Designing a minibinder against an MSMEG_0570 family protein

The surface this binder covers is made of the target's N-terminal tip, part of a strand, and two helices with the loop that joins them. The target, possibly a single domain, is an MSMEG_0570 family protein from Gammaproteobacteria. All structures and effects on binding here come from computation, and none has been measured.

Target sequence: MPAVNFTLIWPDGEQAQYYSPSTVIYQHLEAGTSYSQRDFGERIRQALTRASDRVQERFGYACSAASAELATLETKLKQLHTQKISGEIQVLEFRQ

Starting binder: SPEEFAALRALVAEAPAEDRAALAERLERIRGDPEEIEFIYNETKQMKQAGHDPVAELRRLLGL

Backbone model:
């Protein structure tokens, strides 16, 4: 099951790489596209939840890395909201 | 892949001595499933990069 890394540019200027345990992420995000913070949060929650569900169905265990990445991403979104930082999240690239 | 499986065997060798035989046995049970081997390899690698103990993650994934 191939893993995918994806790079985001956040509206506060941070650029960081994140992990998906599955190519399901391609069904939810597109490279070169920017998303509102709300739309991104909905997409990434669905993507990483679906990726973790596929791991559970296939192998019978939870994907700790997917849960950790989702928590990290949702914490960042919460920080942007708390700090009143507006702007979109850009998906820069994917790497397999 | 054989490289991924070998990496997991090396990780078993880093486990506490009391766990090594059980982990090795459970790892052998999945030798015929290259997708599961790839997943476990990527998961332990990602958890290590995140600052967690990859041996502990291997124990969890192999059901020990």

The 64-residue binder meets the target mainly through helix 3, with help from the preceding loop and helix 4. Each variant carries one mutation and is compared with the incumbent, the best design so far. A variant that improves on it takes its place.

What happens when binder Phe39, in helix 3, is mutated to Asp?

Prediction: A loss. The phenyl ring lies against target Val55, Phe59, Tyr61 and Cys63, whereas the variant cannot be placed reliably. A short, charged side chain probably suits this largely nonpolar patch poorly.

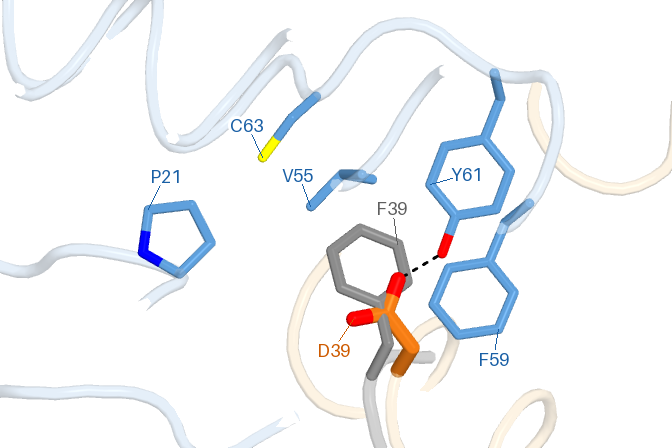
Phe39 to Asp near target Val55, Phe59, Tyr61 and Cys63, with the old side chain gray, the new one orange and target residues blue. In every panel, a dashed line is a polar contact in that particular model; the text goes by what most predictions agree on, which may be fewer bonds.

How does Glu36 to Tyr, also in helix 3, fare?

Prediction: The result is a loss. Glu36 touches target Phe59 and hydrogen-bonds to target Tyr61. With Tyr the binding arrangement is uncertain, perhaps because a rigid ring cannot reproduce that bond's geometry.

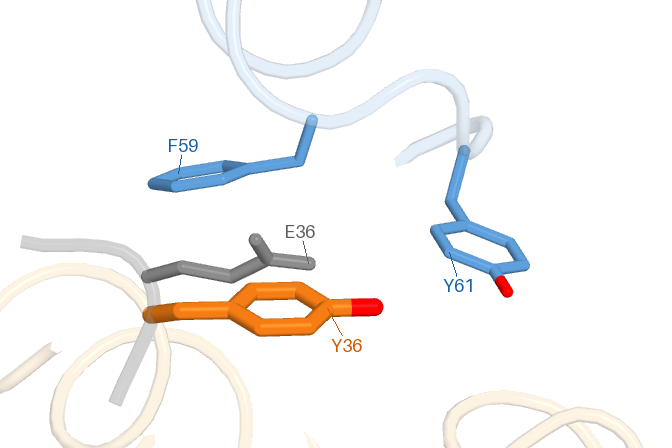
Glu36 to Tyr beside target Phe59 and Tyr61.

What follows from Ile40 to His in the same helix?

Prediction: A loss follows. Ile40 only grazes target Tyr61, yet the variant has no dependable docking position. So light a contact explains little, though Ile may support neighboring binder side chains.

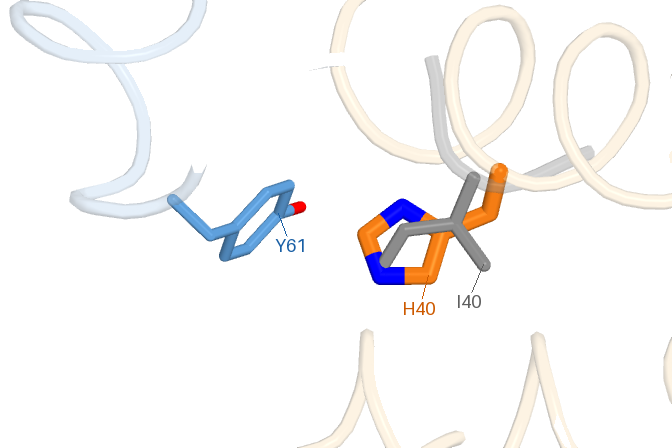
Ile40 to His near target Tyr61.

What does Ala50 to Arg do, late in helix 3?

Prediction: It brings a gain. Ala has no lasting contact, but Arg reaches target Ala68 and Glu69 and forms a salt bridge with the latter. Length and positive charge likely account for this. Binder Glu43 also settles against target Ser64, while binder Asn42 leaves target Ala3. Arg50 is carried forward.

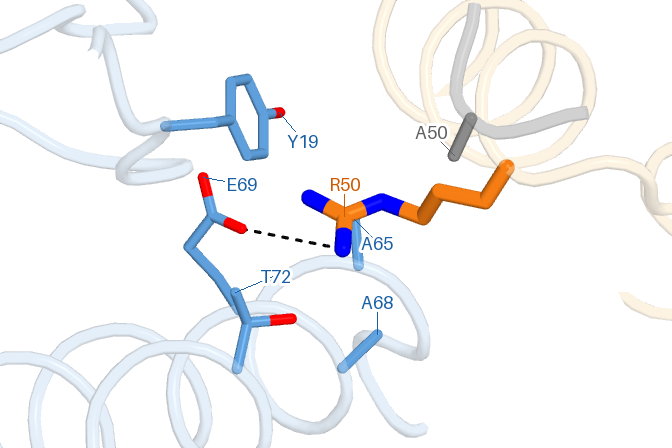
Ala50 to Arg with target Ala68, Glu69 and Thr72.

And Gln46 to Arg, a turn earlier?

Prediction: The loss is large. Gln46 rests against target Tyr19 and Ala65, and with Arg the complex is not modelled convincingly. This spot has no acidic partner among those contacts and may lack room for the longer chain.

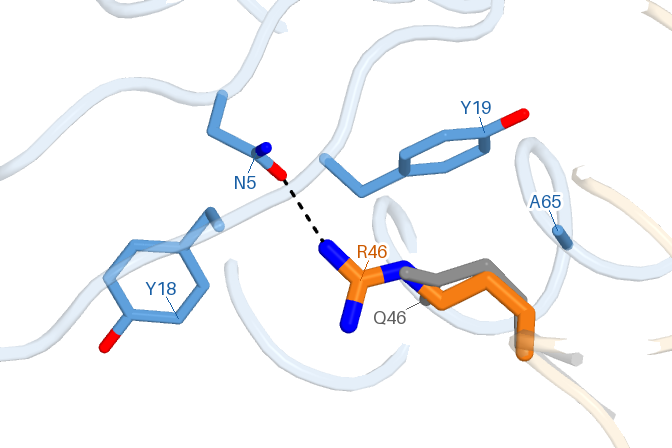
Gln46 to Arg near target Tyr19 and Ala65.

What comes of Glu43 to Phe, midway along helix 3?

Prediction: A gain. Glu touches target Cys63 and Ser64 and hydrogen-bonds to the backbone of Ser64 and Ala65, whereas Phe simply leans on Ala65. Binder Glu35, Glu36 and Glu38 add contact with target Phe59, Tyr61 and Pro2 respectively, while binder Gln46 loses Ala65 and Met47 loses Ser64 and Ala65. Trading a partly buried charge for nonpolar surface may outweigh the lost bonds. Phe43 joins the incumbent.

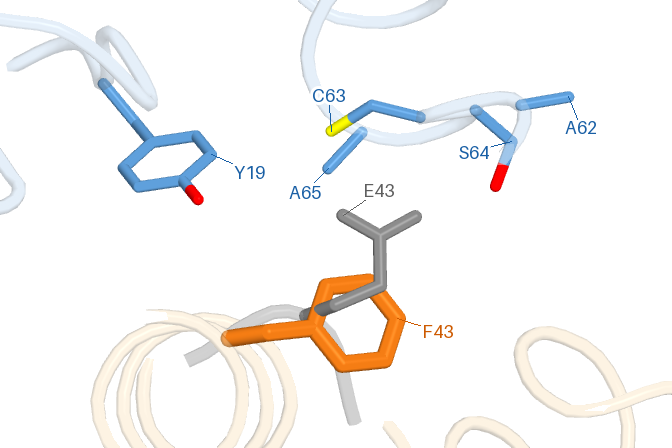
Phe replacing Glu43 beside target Cys63, Ser64 and Ala65.

How does binder Leu61 to His, in helix 4, compare?

Prediction: A large loss results. His still touches target Tyr61, as Leu does, but binder Glu36 and Ile40 lose contact with that ring, and binder Glu35 with target Phe59. Leu seems to help seat the ring against helix 3.

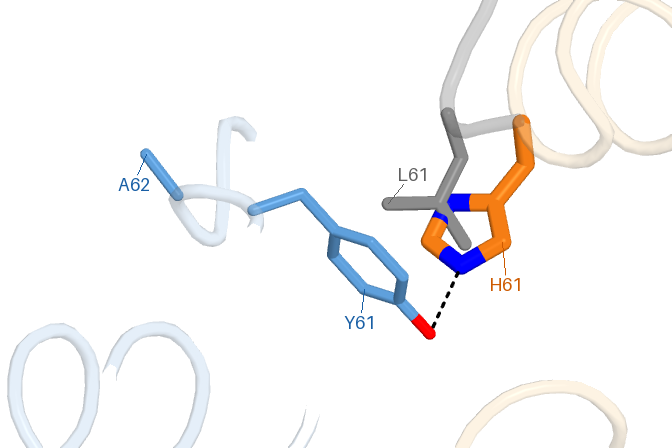
Binder Leu61 to His next to target Tyr61 and Ala62.

What about binder Leu61 to Lys?

Prediction: This too is a large loss. Lys also reaches target Tyr61, and the same neighboring contacts vanish, although binder Glu35 now lies against target Arg58. Both replacements suggest that a compact, nonpolar side chain fits best here.

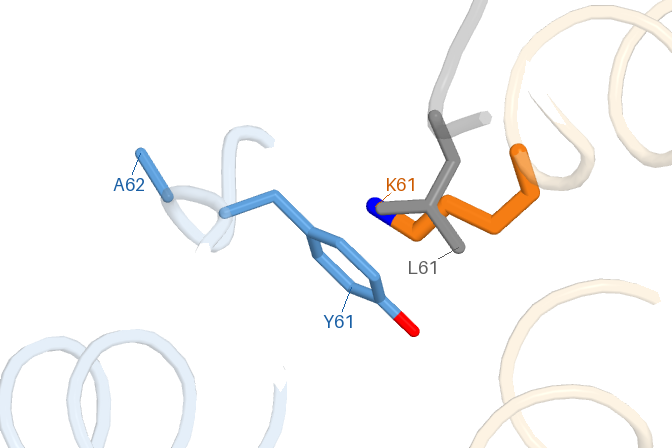
Binder Leu61 to Lys next to target Tyr61 and Ala62.

What is the effect of Arg50 to Val in helix 3?

Prediction: It causes a loss. The salt bridge to target Glu69 disappears, and Val instead meets target Asn5, Gln17 and Tyr18. Contacts around target Met1 rearrange as well, suggesting that the binder shifts once the charge pair is gone.

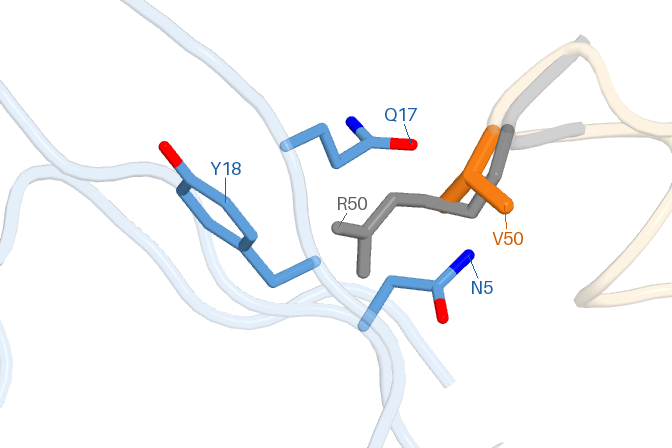
Arg50 to Val near target Asn5, Gln17 and Tyr18, with the old binder overlaid on the new pose.

Where does Phe39 to Tyr leave the design?

Prediction: With a loss. Tyr keeps target Val55, Phe59 and Tyr61 and adds Pro21, but gives up Cys63. The hydroxyl may nudge the ring out of position, and, like Asp, it brings polarity to a nonpolar patch.

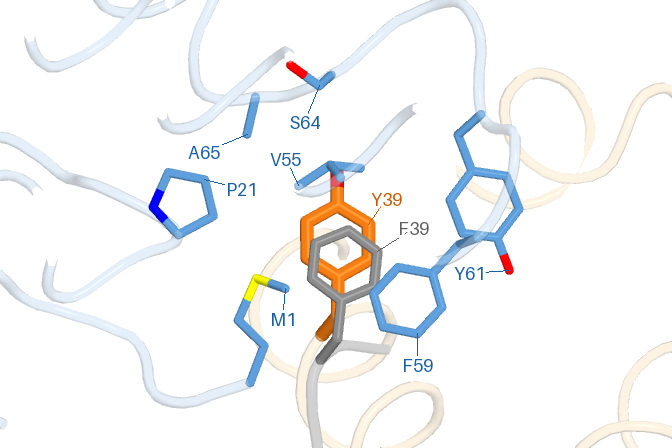
Phe39 to Tyr among target Pro21, Val55, Phe59 and Tyr61.

How does binder Leu62 to Glu, in helix 4, turn out?

Prediction: It ends in a loss. Leu touches target Tyr61, while Glu makes no persistent contact, presumably because its charge prefers water. Binder Met47 regains target Ala65, evidently without compensating.

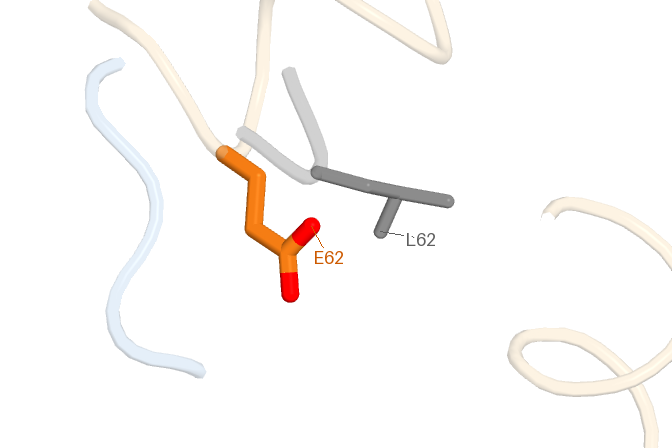
Binder Leu62 to Glu, with the old binder overlaid on the new pose and no target residue close enough to draw.

What happens with binder Arg60 to Tyr in that helix?

Prediction: There is a large loss. Arg60 hydrogen-bonds to target Ala62 and Ser64 in the starting design but has no stable contact in the incumbent. Tyr only brushes Ser64, and binder Leu62 parts from target Tyr61. These small changes hardly explain the size of the effect.

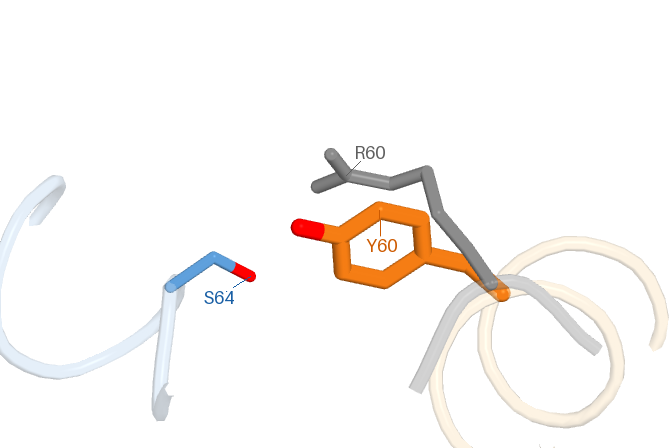
Binder Arg60 to Tyr near target Ser64.

What does Glu38 to Tyr do in helix 3?

Prediction: It produces a large loss. Glu38 hydrogen-bonds to the backbone of target Met1 and lies against Met1 and Pro2. The variant has no trustworthy placement, plausibly because Tyr cannot offer a carboxylate to the start of the target's chain.

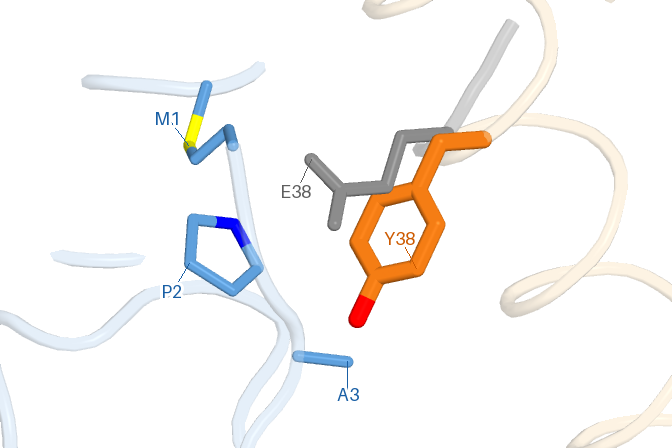
Glu38 to Tyr beside target Met1, Pro2 and Ala3.

And Glu36 to Asp?

Prediction: A large loss. Glu36 lies along target Phe59 and Tyr61 and hydrogen-bonds to the latter, while Asp leaves the docking uncertain. The charge is unchanged, so, taken with the Tyr variant, this points to Glu's particular reach and flexibility.

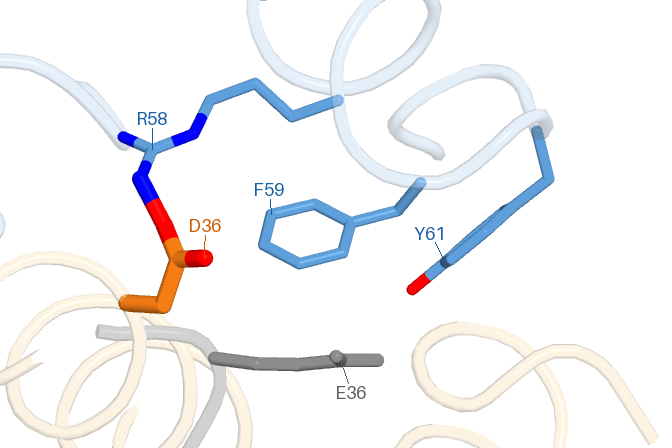
Glu36 to Asp near target Arg58, Phe59 and Tyr61.

How does binder Leu62 to Ile fare?

Prediction: The mutation yields a gain. Ile preserves the contact with target Tyr61, and binder Met47 returns to target Ala65. That return also occurs with Glu here, so it is not enough alone. Ile may present a better-fitting nonpolar shape to the ring. It stays in the incumbent.

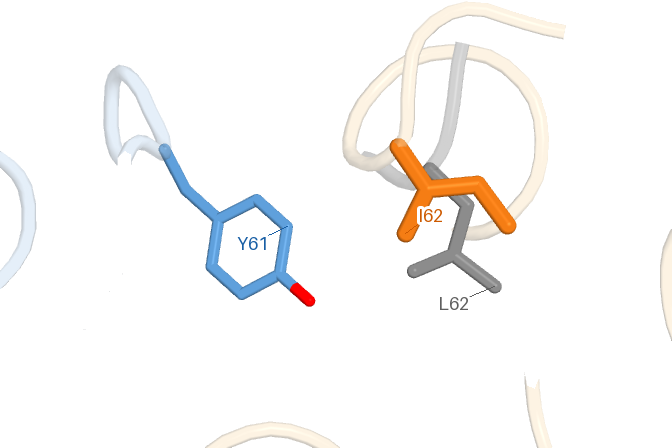
Binder Leu62 to Ile beside target Tyr61.

What comes of Asp33 to Glu, in the loop before helix 3?

Prediction: The outcome is a gain. Asp forms a salt bridge with target Arg58, whereas Glu has no regular partner. Binder Arg50 adds a hydrogen bond to target Thr72, and binder Glu35 leaves target Phe59. The local contacts do not explain the gain, though the binder may settle slightly differently. Glu33 is kept.

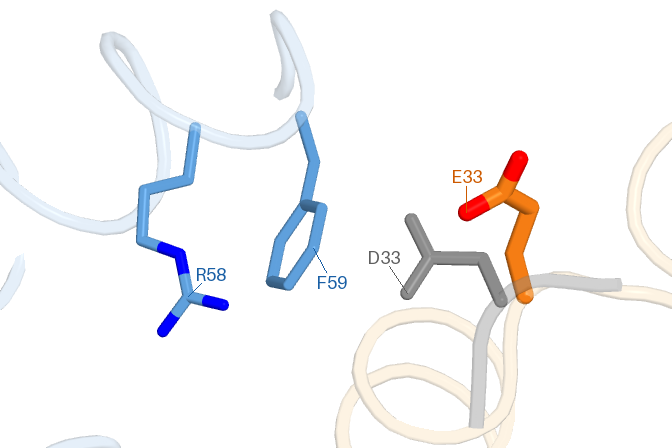
Asp33 to Glu near target Arg58 and Phe59.

What follows from Glu38 to Asp?

Prediction: The design takes a large loss. Asp only skims target Met1, without Glu's backbone hydrogen bond or its contact with Pro2, although binder Glu35 regains target Phe59. Together with the Tyr variant, this suggests a need for a carboxylate at just the right distance.

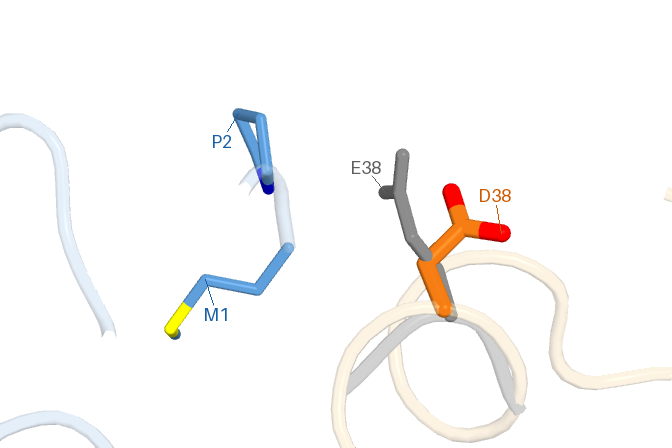
Glu38 to Asp beside target Met1 and Pro2.

How does Phe39 to Leu compare?

Prediction: It gives a large loss. Phe spans target Pro21, Val55, Phe59, Tyr61 and Cys63, and with Leu no reliable complex emerges. Nonpolar character alone seems insufficient. The Asp, Tyr and Leu results all fit a preference for a flat ring without polar groups.

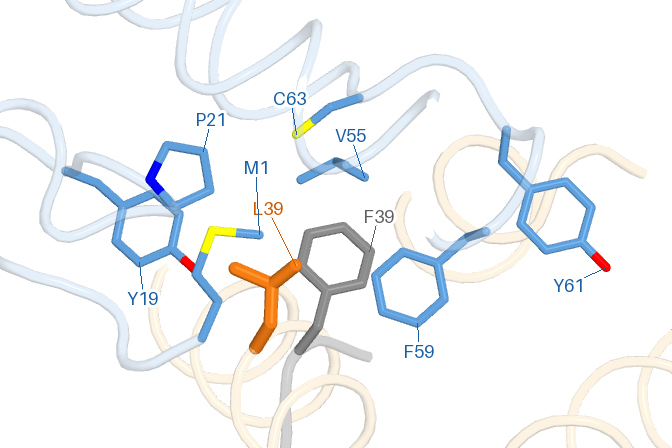
Phe39 to Leu among target Pro21, Val55, Phe59, Tyr61 and Cys63.

What is the effect of binder Arg60 to Leu?

Prediction: A loss. Arg now just brushes target Ser64, and Leu makes no sustained contact. As with Tyr, the contacts say little. Arg may contribute through its charge or by stabilizing the binder itself.

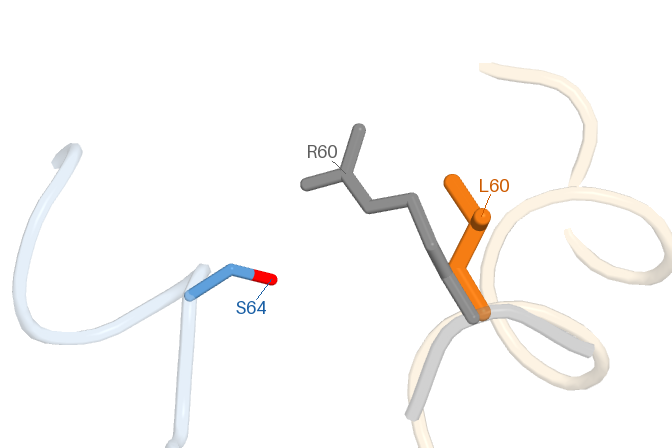
Binder Arg60 to Leu near target Ser64.

The best design overall combines Asp33 to Glu, Glu43 to Phe, Ala50 to Arg and Leu62 to Ile. It shows a large predicted gain over the start, and its interface is modelled with confidence.

Final binder: SPEEFAALRALVAEAPAEDRAALAERLERIRGEPEEIEFIYNFTKQMKQRGHDPVAELRRLIGL

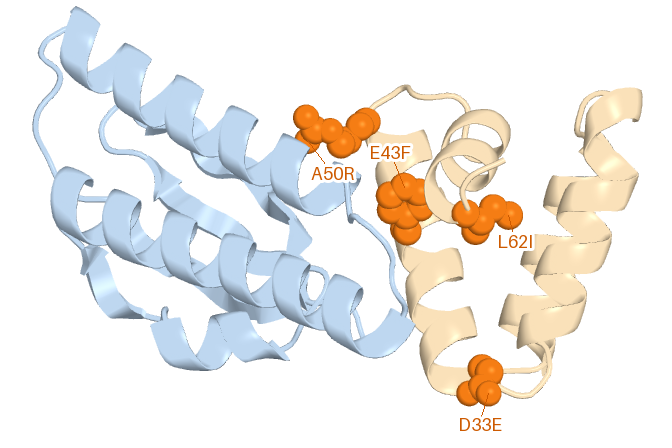
The final complex, with the target pale blue, the binder pale orange and side chains that differ from the start as orange spheres.

What does this target want from a binder?

The predictions favor a nonpolar center with well-placed polar groups around it. Binder Phe39 covers the patch formed by target Pro21, Val55, Phe59, Tyr61 and Cys63, and binder Ile40, Leu61 and Ile62 gather around target Tyr61. Phe is preferred over Glu at binder position 43, against target Ala65.

At the edges, they favor full-length Glu at binder positions 36 and 38, hydrogen-bonding to target Tyr61 and the Met1 backbone, and Arg at 50, reaching target Glu69 and Thr72. Binder Glu35 links target Met1 and Arg58, though it is never varied. Glu33 and Arg60 of the binder are favored for less evident reasons.

The changes to avoid, by these predictions, are shortening binder Glu36 or Glu38 or swapping either for Tyr, replacing Phe39 even with a similar residue, putting Arg at 46, and placing polar or charged side chains among the nonpolar ones around target Tyr61.